# A minibinder for a DUF4440 protein

The target is a DUF4440 domain-containing protein from Pontibacter, possibly just one domain of it. Its site spans strands and helices, mixing aromatic and methionine side chains with charged ones. The binder has 69 residues and three helices. None of the designs was made or assayed, so every structure and binding outcome is a prediction.

Target sequence: MKKLFLILLLATSVLYTSKAQQTAAPQADVASIEAITAAGLKIISGPKGQQRDMEAFKALFLPNAQMGGVFYKGDSSFVRLTTVENFADRNGPAYAEMGFYENQLALRIERFGKLATAFQTYETRMGSPTGKVEDRGVNTYQLVYDQGRWWIASLLFTPETATQPIPKKYLK

Starting binder: KEVSGKDQLGQLQFYAFFGEEVEKVFEPDESATEEEKKARLKNLISAQKEDYGFNDEQIENFFDFMERL

Co-folded model of the target and the binder:
């Protein structure tokens, strides 16, 4: 998608309300590690034709937070990293075009004060919230507590493969 | 034409991680035919470091997915 810049029209009309809109995340969604990791899955899940609230999705993350994953093709693997903004702008429309559902199977948390990591086992379905599971995998989160709420600093994920099944300890 | 859930997930993942490159294939180009754009998409997929490996039917389905976006 090519981005158009309307330089002349918007440069002098920046509204004061744009800064106030940066606090869009509902407090309930960011009050605990369990809540923020569930909120991400809830926002992206839904039927074909339903617009996802990707501004709410972005609001879960720190500025400049990292997203990415590890993919597998046969015996090879590769890493792709992206920005939260790019991920949200591409995936929001794609989720709505297809119908996409991701739900948590298990969550493991390690916390020390205002720093935490979460290890979330997920499964996905395309088109319908019930029926065939198309994929399973793991989301890993680096999380910080700041300004009275949790923030995602990093979200990296990888799918289960035939040669690397999810260990039983990550299914509970 | 029905696309399997596994193939749809593959489309979603490829677009999520190679979206900038994919979007360049679909930029307006009055001199390019639909078949030329499909060949560019096939070359993009095949040129990935890990050889992402869509077959011809999957290329057609991915093209259709992008056209609906």
């Amino acid at each position: 998608m090519k981005k158009l810049f309307l330089i002349l029209l918007l440069a002098t009309s920046v509204l004061y309300t744009s800064k106030a809109q940066q606090t869009a995340a509902p407090q309930a969604d960011v009050a605990s590690i369990e809540a923020i990791t569930a909120a991400g899955l809830k926002i992206i899940s839904g039927p074909k034709g339903q617009q996802r609230d990707m501004e709410a999705f972005k609001a879960l993350f720190l500025p400049n937070a990292q997203m990415g994953g590890v993919f597998y093709k046969g015996d090879s693997s590769f890493v792709r990293l992206t920005t939260v903004e790019n991920f949200a702008d591409r995936n929001g429309p794609a989720y709505a075009e297809m119908g996409f559902y991701e739900n948590q199977l298990a969550l493991r948390i390690e916390r020390f004060g205002k720093l935490a990591t979460a290890f979330q086992t997920y499964e996905t379905r395309m088109g319908s919230p019930t029926g065939k599971v198309e994929d399973r995998g793991v989301n890993t989160y680096q999380l910080v507590y700041d300004q009275g709420r949790w923030w995602i600093a990093s979200l990296l994920f990888t799918p289960e493969t035939a040669t690397q099944p999810i260990p039983k300890k990550y299914l509970k | 034409k029905e696309v399997s859930g596994k193939d749809q997930l593959g489309q979603l993942q490829f677009y999520a991680f190679f979206g900038e490159e994919v979007e360049k294939v679909f930029e307006p180009d009055e001199s390019a035919t639909e078949e030329e754009k499909k060949a560019r998409l096939k070359n993009l997929i095949s040129a990935q470091k890990e050889d992402y490996g869509f077959n011809d039917e999957q290329i057609e389905n991915f093209f259709d997915f992008m056209e609906r976006l």

Each step applies several edits to the parent, the best binder so far.

## Along helices 1 and 2

Step 1 is L9F/E21N/E50K. Binder L9 rests against target M126, E134 and D135, E21 forms a salt bridge with target R80, and E50 touches target F78. The variant is predicted to bind far worse and cannot be placed reliably. Crowding at position 9 or the loss of acids near basic target residues may be responsible.

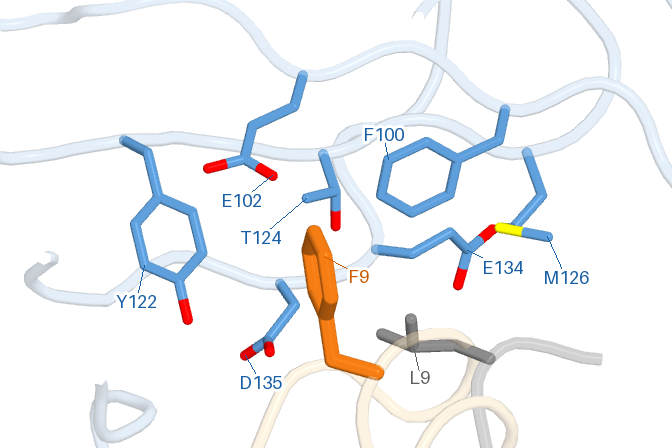
L9F laid onto the parent's pose near target M126, E134 and D135, with the old side chain gray, the new orange and target residues blue. Throughout, dashed lines are the polar contacts of just the one model drawn; a bond that most other predictions lack is treated as absent in the text.

Step 2, Q8N/Y52M/R68Y, edits all three helices. Q8 touches target M98 and M126, Y52 meets target F78 and has a backbone hydrogen bond with target K73, and R68 pairs with target E97. Predicted binding is far worse, with no dependable geometry. Losing the charge pair and shortening residue 8 are plausible costs.

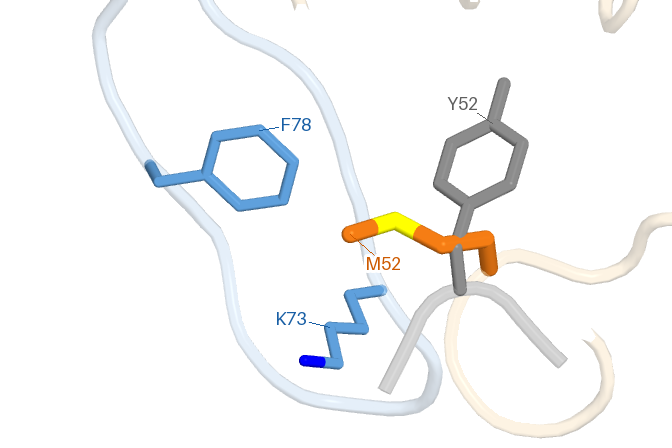
Y52M beside target K73 and F78.

In step 3, Q13Y/A16S/G53D, the old Q13 touches target F71, while A16 and G53 only graze target N91 and K73, respectively. This design is predicted to bind better and becomes the parent. Y13 reaches target F157 as well as F71, S16 hydrogen-bonds to target N91, and D53 stays marginal. Extra aromatic packing may outweigh contacts lost early in helix 1, though no edit is tested alone.

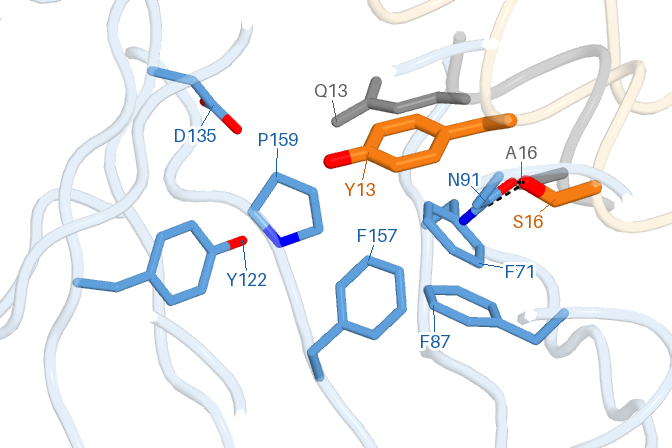
Q13Y and A16S among target F71, N91 and F157.

Step 4 tries E20F/E50D/Y52G. In this parent, E20 brushes target R90, E50 brushes target K73, and Y52 lies against target F78. The result is predicted to bind far worse, and its placement is uncertain. Glycine may loosen helix 2, and phenylalanine offers the nearby arginine no countercharge.

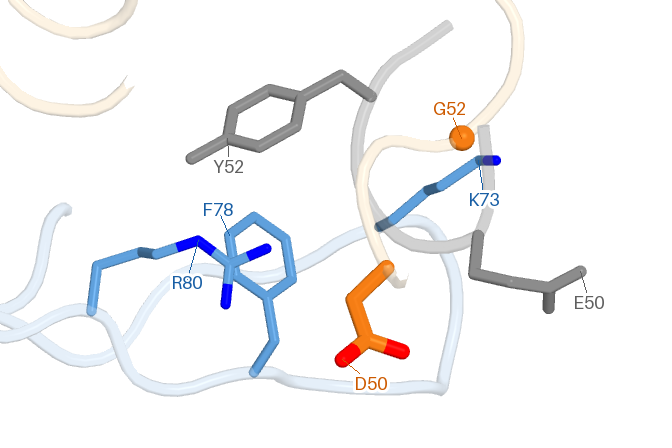
Y52G and E50D laid onto the parent's pose near target K73, F78 and R80.

Step 5 is E20D/D51Y/N61D. E20 only skirts target R90, D51 touches target F78 and pairs with target R80, and N61 has no lasting partner. Binding is predicted to be better, and all three edits are kept. D20 forms a salt bridge with target R90, while Y51 retains the F78 contact but gives up its bridge. The shorter acid may be better positioned, and an aromatic ring may suit the target's phenylalanine.

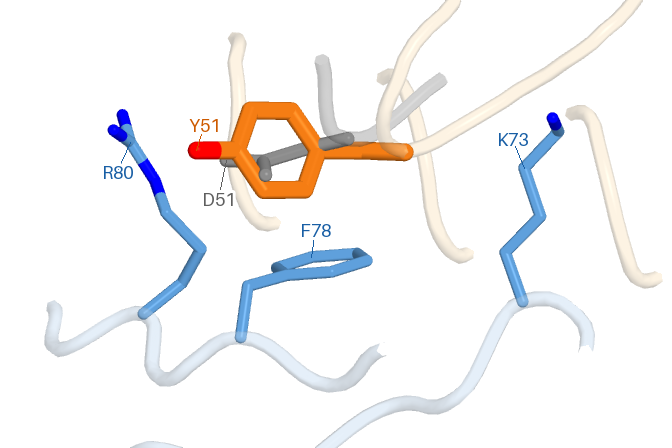
D51Y near target K73, F78 and R80.

## Early helix 1 and the binder's periphery

Step 6, G5S/S16G/E50N, replaces a glycine that grazes target M126 and E134, a serine bonded to target N91, and a glutamate just reaching target K73. It is predicted to bind worse. S5 contacts target M126 and hydrogen-bonds to E134, and N50 stays marginal, but G16 loses its partner and binder Q11 and F17 shed contacts. A flexible glycine within helix 1 may unsettle its neighbours.

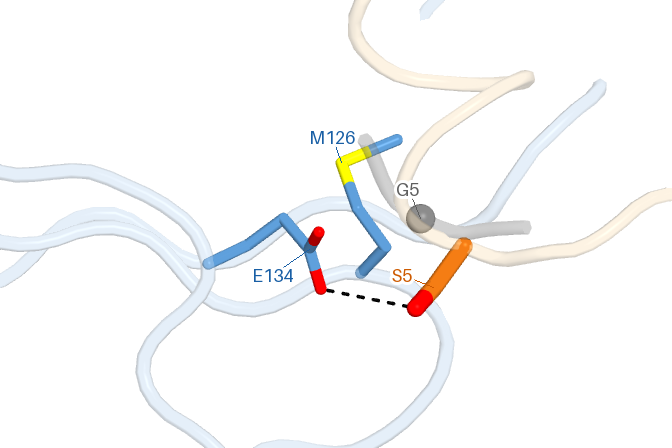
G5S beside target M126 and E134.

Step 7 makes Q11M/K24D/K38E. Q11 touches target M98, and neither lysine steadily meets the target. Predicted to bind better, this design becomes the parent. M11 keeps the M98 contact, and the new acids find no partner. Elsewhere, binder F17 gains target F87, while target K73 gains a backbone hydrogen bond with binder E50 and a salt bridge with D53. Nonpolar pairing of the methionines may help, as may a more negative binder facing basic residues.

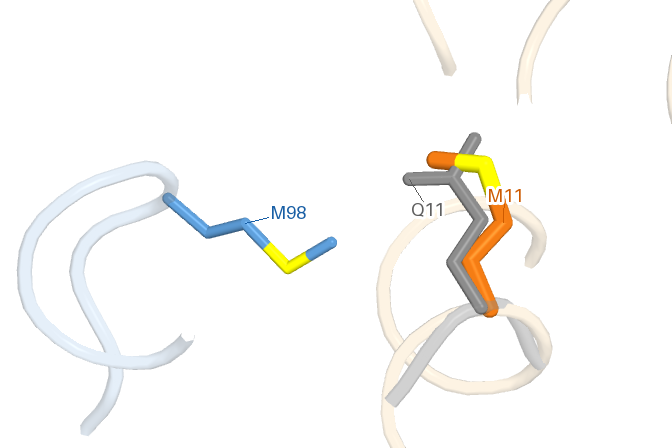
Q11M beside target M98.

Step 8, E27D/N43H/D64E, changes residues with no persistent target contact. Predicted binding is about the same, so the parent stays. The replacements also remain off the interface, which probably explains the indifference, although binder K49 loses a backbone hydrogen bond with target K73.

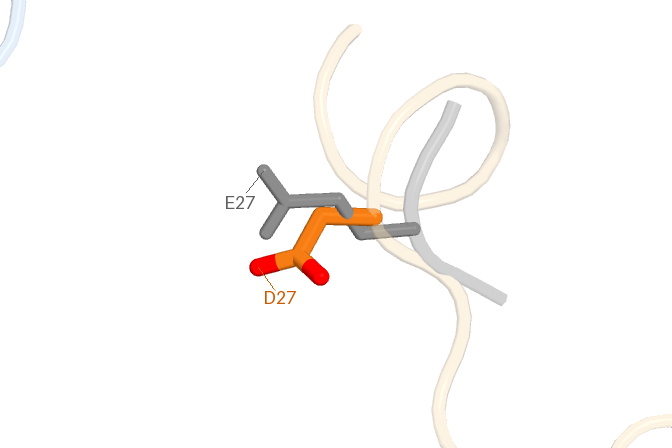
E27D, with no target residue close enough to draw.

Step 9, A32V/A47L/M66I, alters a loop and helices 2 and 3 at positions lacking steady target partners. The variant is predicted to bind about as well as the parent and is set aside. No contacts change, suggesting that these nonpolar swaps leave the binding face alone.

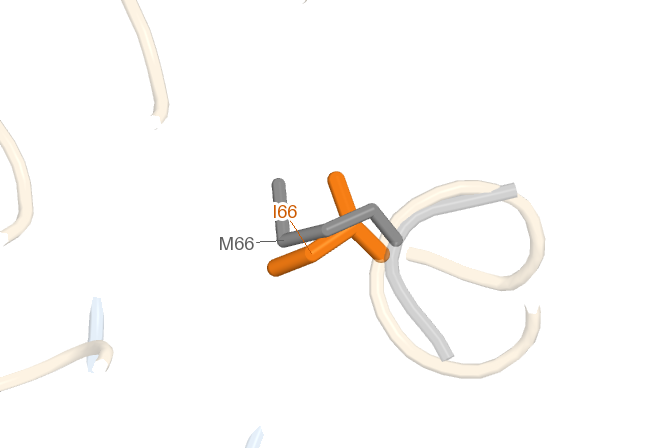
M66I, with no target residue within drawing range.

## Around target M98, M126 and E134

Step 10 is G5H/Q8T/F18Y. G5 skims target M126 and E134, Q8 touches target M98, and F18 lies against target F78 and R80. The prediction is far worse binding. H5 hydrogen-bonds to target E134, and both H5 and T8 contact target M126, but Y18 loses target F78, and binder K6, L9 and M11 each lose a contact. The new interactions may displace more useful ones.

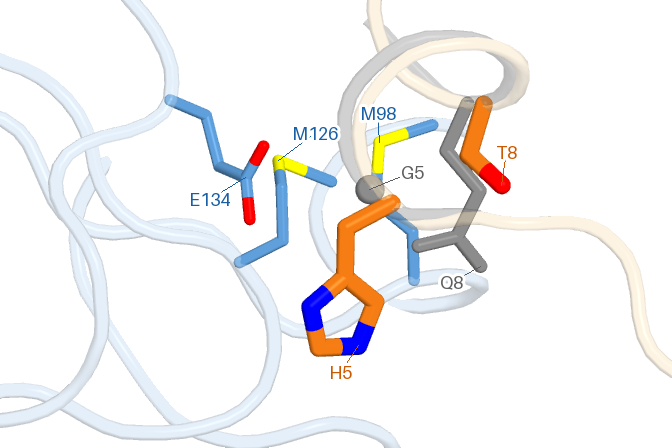
G5H and Q8T near target M98, M126 and E134.

Step 11, L9Y/L12F/D53F, replaces the leucine against target M126, E134 and D135, the leucine against target A94, Y95 and F100, and the acid paired with target K73. This design is predicted to bind far worse. No trustworthy complex emerges, but the rings may be too bulky for the leucine sites, and F53 cannot form a salt bridge.

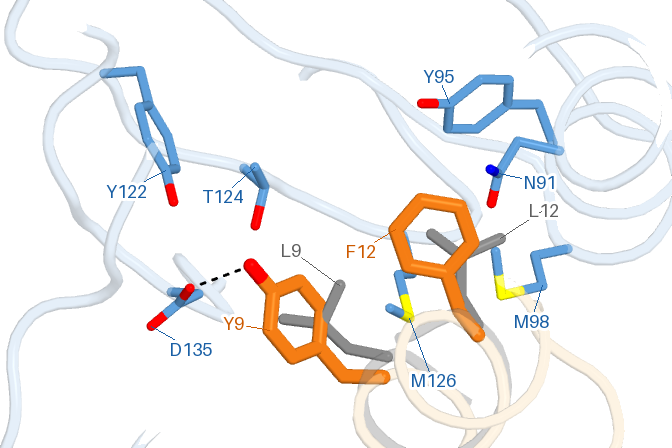
L9Y and L12F among target Y95, M98, M126 and D135.

In step 12, Q8I/L9K/F18A, the outgoing Q8 touches target M98, L9 the patch around target M126, and F18 target F78 and R80. Binding is predicted to be far worse, with the binder's position unresolved. Lysine may pay to bury its charge despite the nearby acids, and alanine removes a broad packing surface.

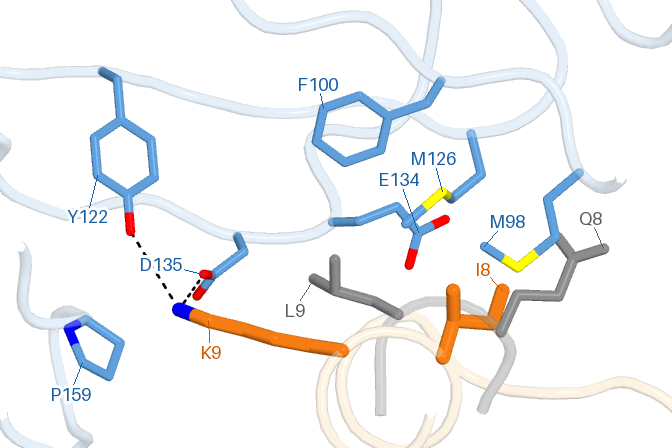
L9K and Q8I near target M98, M126, E134 and D135.

Step 13 tries K6Y/E21W/Y52E. K6 has a backbone hydrogen bond with target E134, E21 pairs with target R80, and Y52 touches target F78. The variant is predicted to bind far worse. Y6 preserves the backbone bond, whereas W21 and E52 disengage, so those two are the likelier causes.

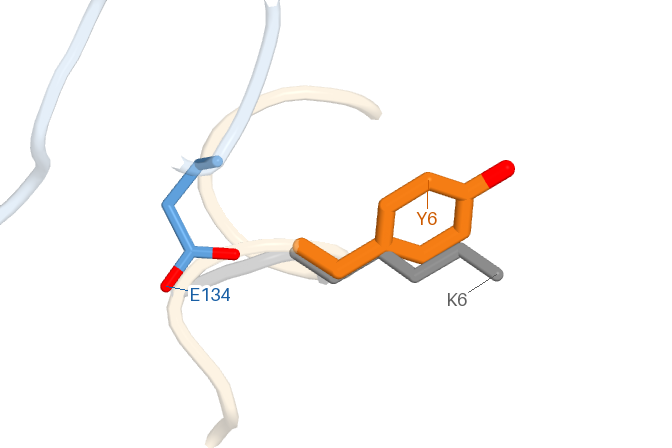
K6Y beside target E134.

Step 14 is L9V/E23Y/E50P. L9 occupies the patch around target M126, E23 pairs with target R90, and E50 has a backbone bond with target K73. Far worse binding is predicted. V9 no longer reaches target E134, Y23 and P50 keep only glancing contacts, and binder D53 loses its salt bridge. Proline may distort helix 2, and gains at binder Q8 and Y13 apparently cannot compensate.

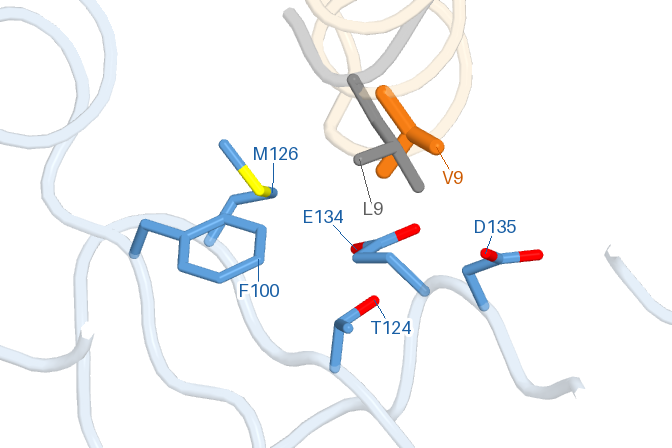
L9V near target M126, E134 and D135.

## The target's helices and charged side chains

Step 15 makes S16A/R40N/Y52M. S16 hydrogen-bonds to target N91, R40 has no steady partner, and Y52 touches target F78. Predicted binding is essentially unchanged, and the parent stays. A16 trades the hydrogen bond for contact with target F87, while N40 and M52 make no lasting contact. Neither the serine hydroxyl nor the Y52 ring seems essential here, which hints that the other edits mattered more in steps 2 and 13.

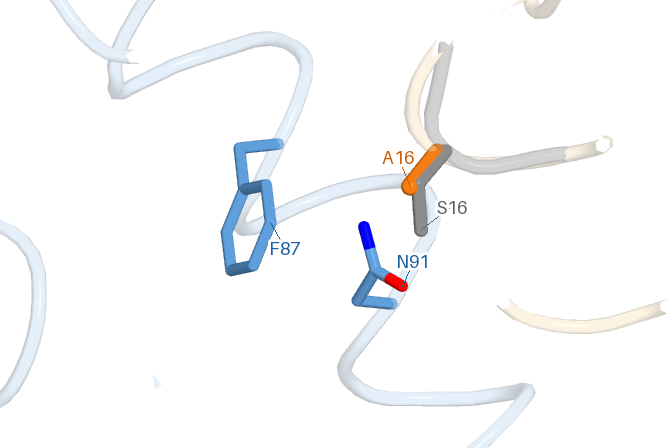
S16A near target F87 and N91.

Step 16, D20K/E21R/E50H, replaces the acids paired with target R90 and R80 and the backbone partner of target K73. The design is predicted to bind far worse and finds no reliable placement. Repulsion between the new positive charges and the target's arginines is the likely reason.

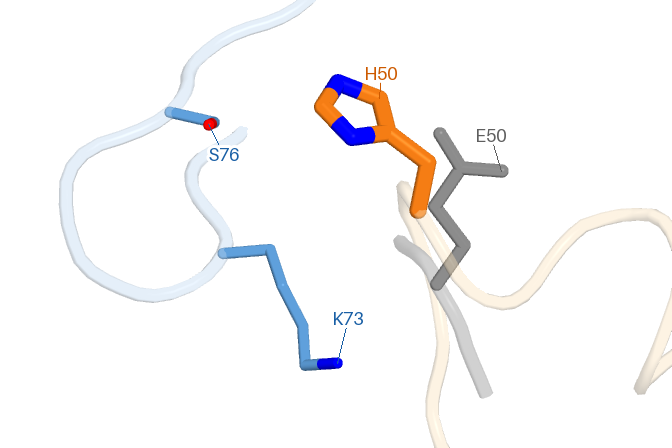
E50H near target K73 and S76.

In step 17, D20S/E23I/R68L, both outgoing acids pair with target R90, and R68 pairs with target E97. Binding is predicted to be far worse. S20 scarcely reaches its partner, I23 loses contact, and L68 touches target E97 without a countercharge. The missing salt bridges probably account for the drop together.

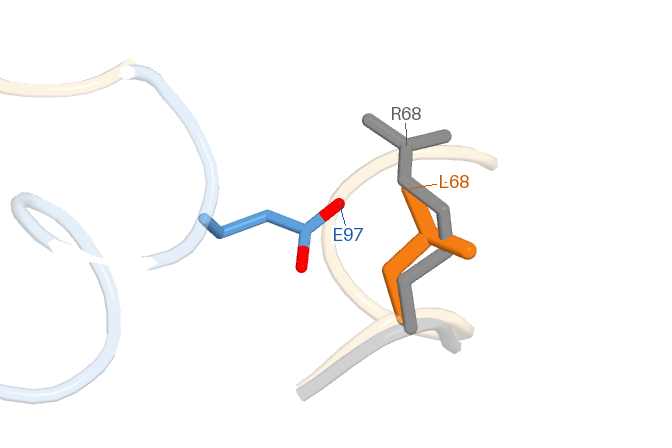
R68L beside target E97.

## The whole interface

The best design comes from step 7 and is predicted to bind far better than the start, with a confidently modelled interface. It carries Q11M/Q13Y/A16S/E20D/K24D/K38E/D51Y/G53D/N61D.

Final binder: KEVSGKDQLGMLYFYSFFGDEVEDVFEPDESATEEEKEARLKNLISAQKEYYDFNDEQIEDFFDFMERL

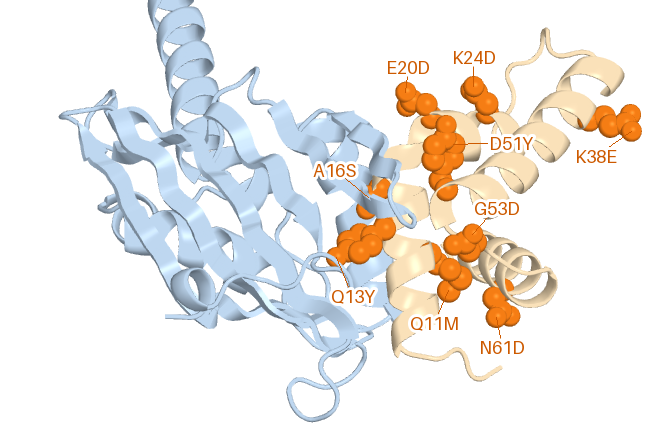
The final complex, with the target pale blue, the binder pale orange and side chains that differ from the start as orange spheres.

The predictions favor a closely fitted nonpolar face on helix 1, although grouped edits make each position's role an inference. Leucine suits position 9, against target M126, and position 12, against target A94, Y95 and F100. Methionine at 11 meets target M98. Aromatics cover the strands: Y13 touches target F157 and P159 and hydrogen-bonds to D135, F17 reaches target F71 and F157, and F18 and Y51 meet target F78. Position 16 accepts serine or alanine.

Around that face, the predictions favor complementary charges: acids at 20 and 23 for target R90, at 21 for target R80 and at 53 for target K73, with arginine at 68 for target E97. They disfavor removing or reversing these charges, resizing the two leucines, replacing F18, and putting glycine or proline into the contacting helices. Mild swaps away from the interface are expected to change little.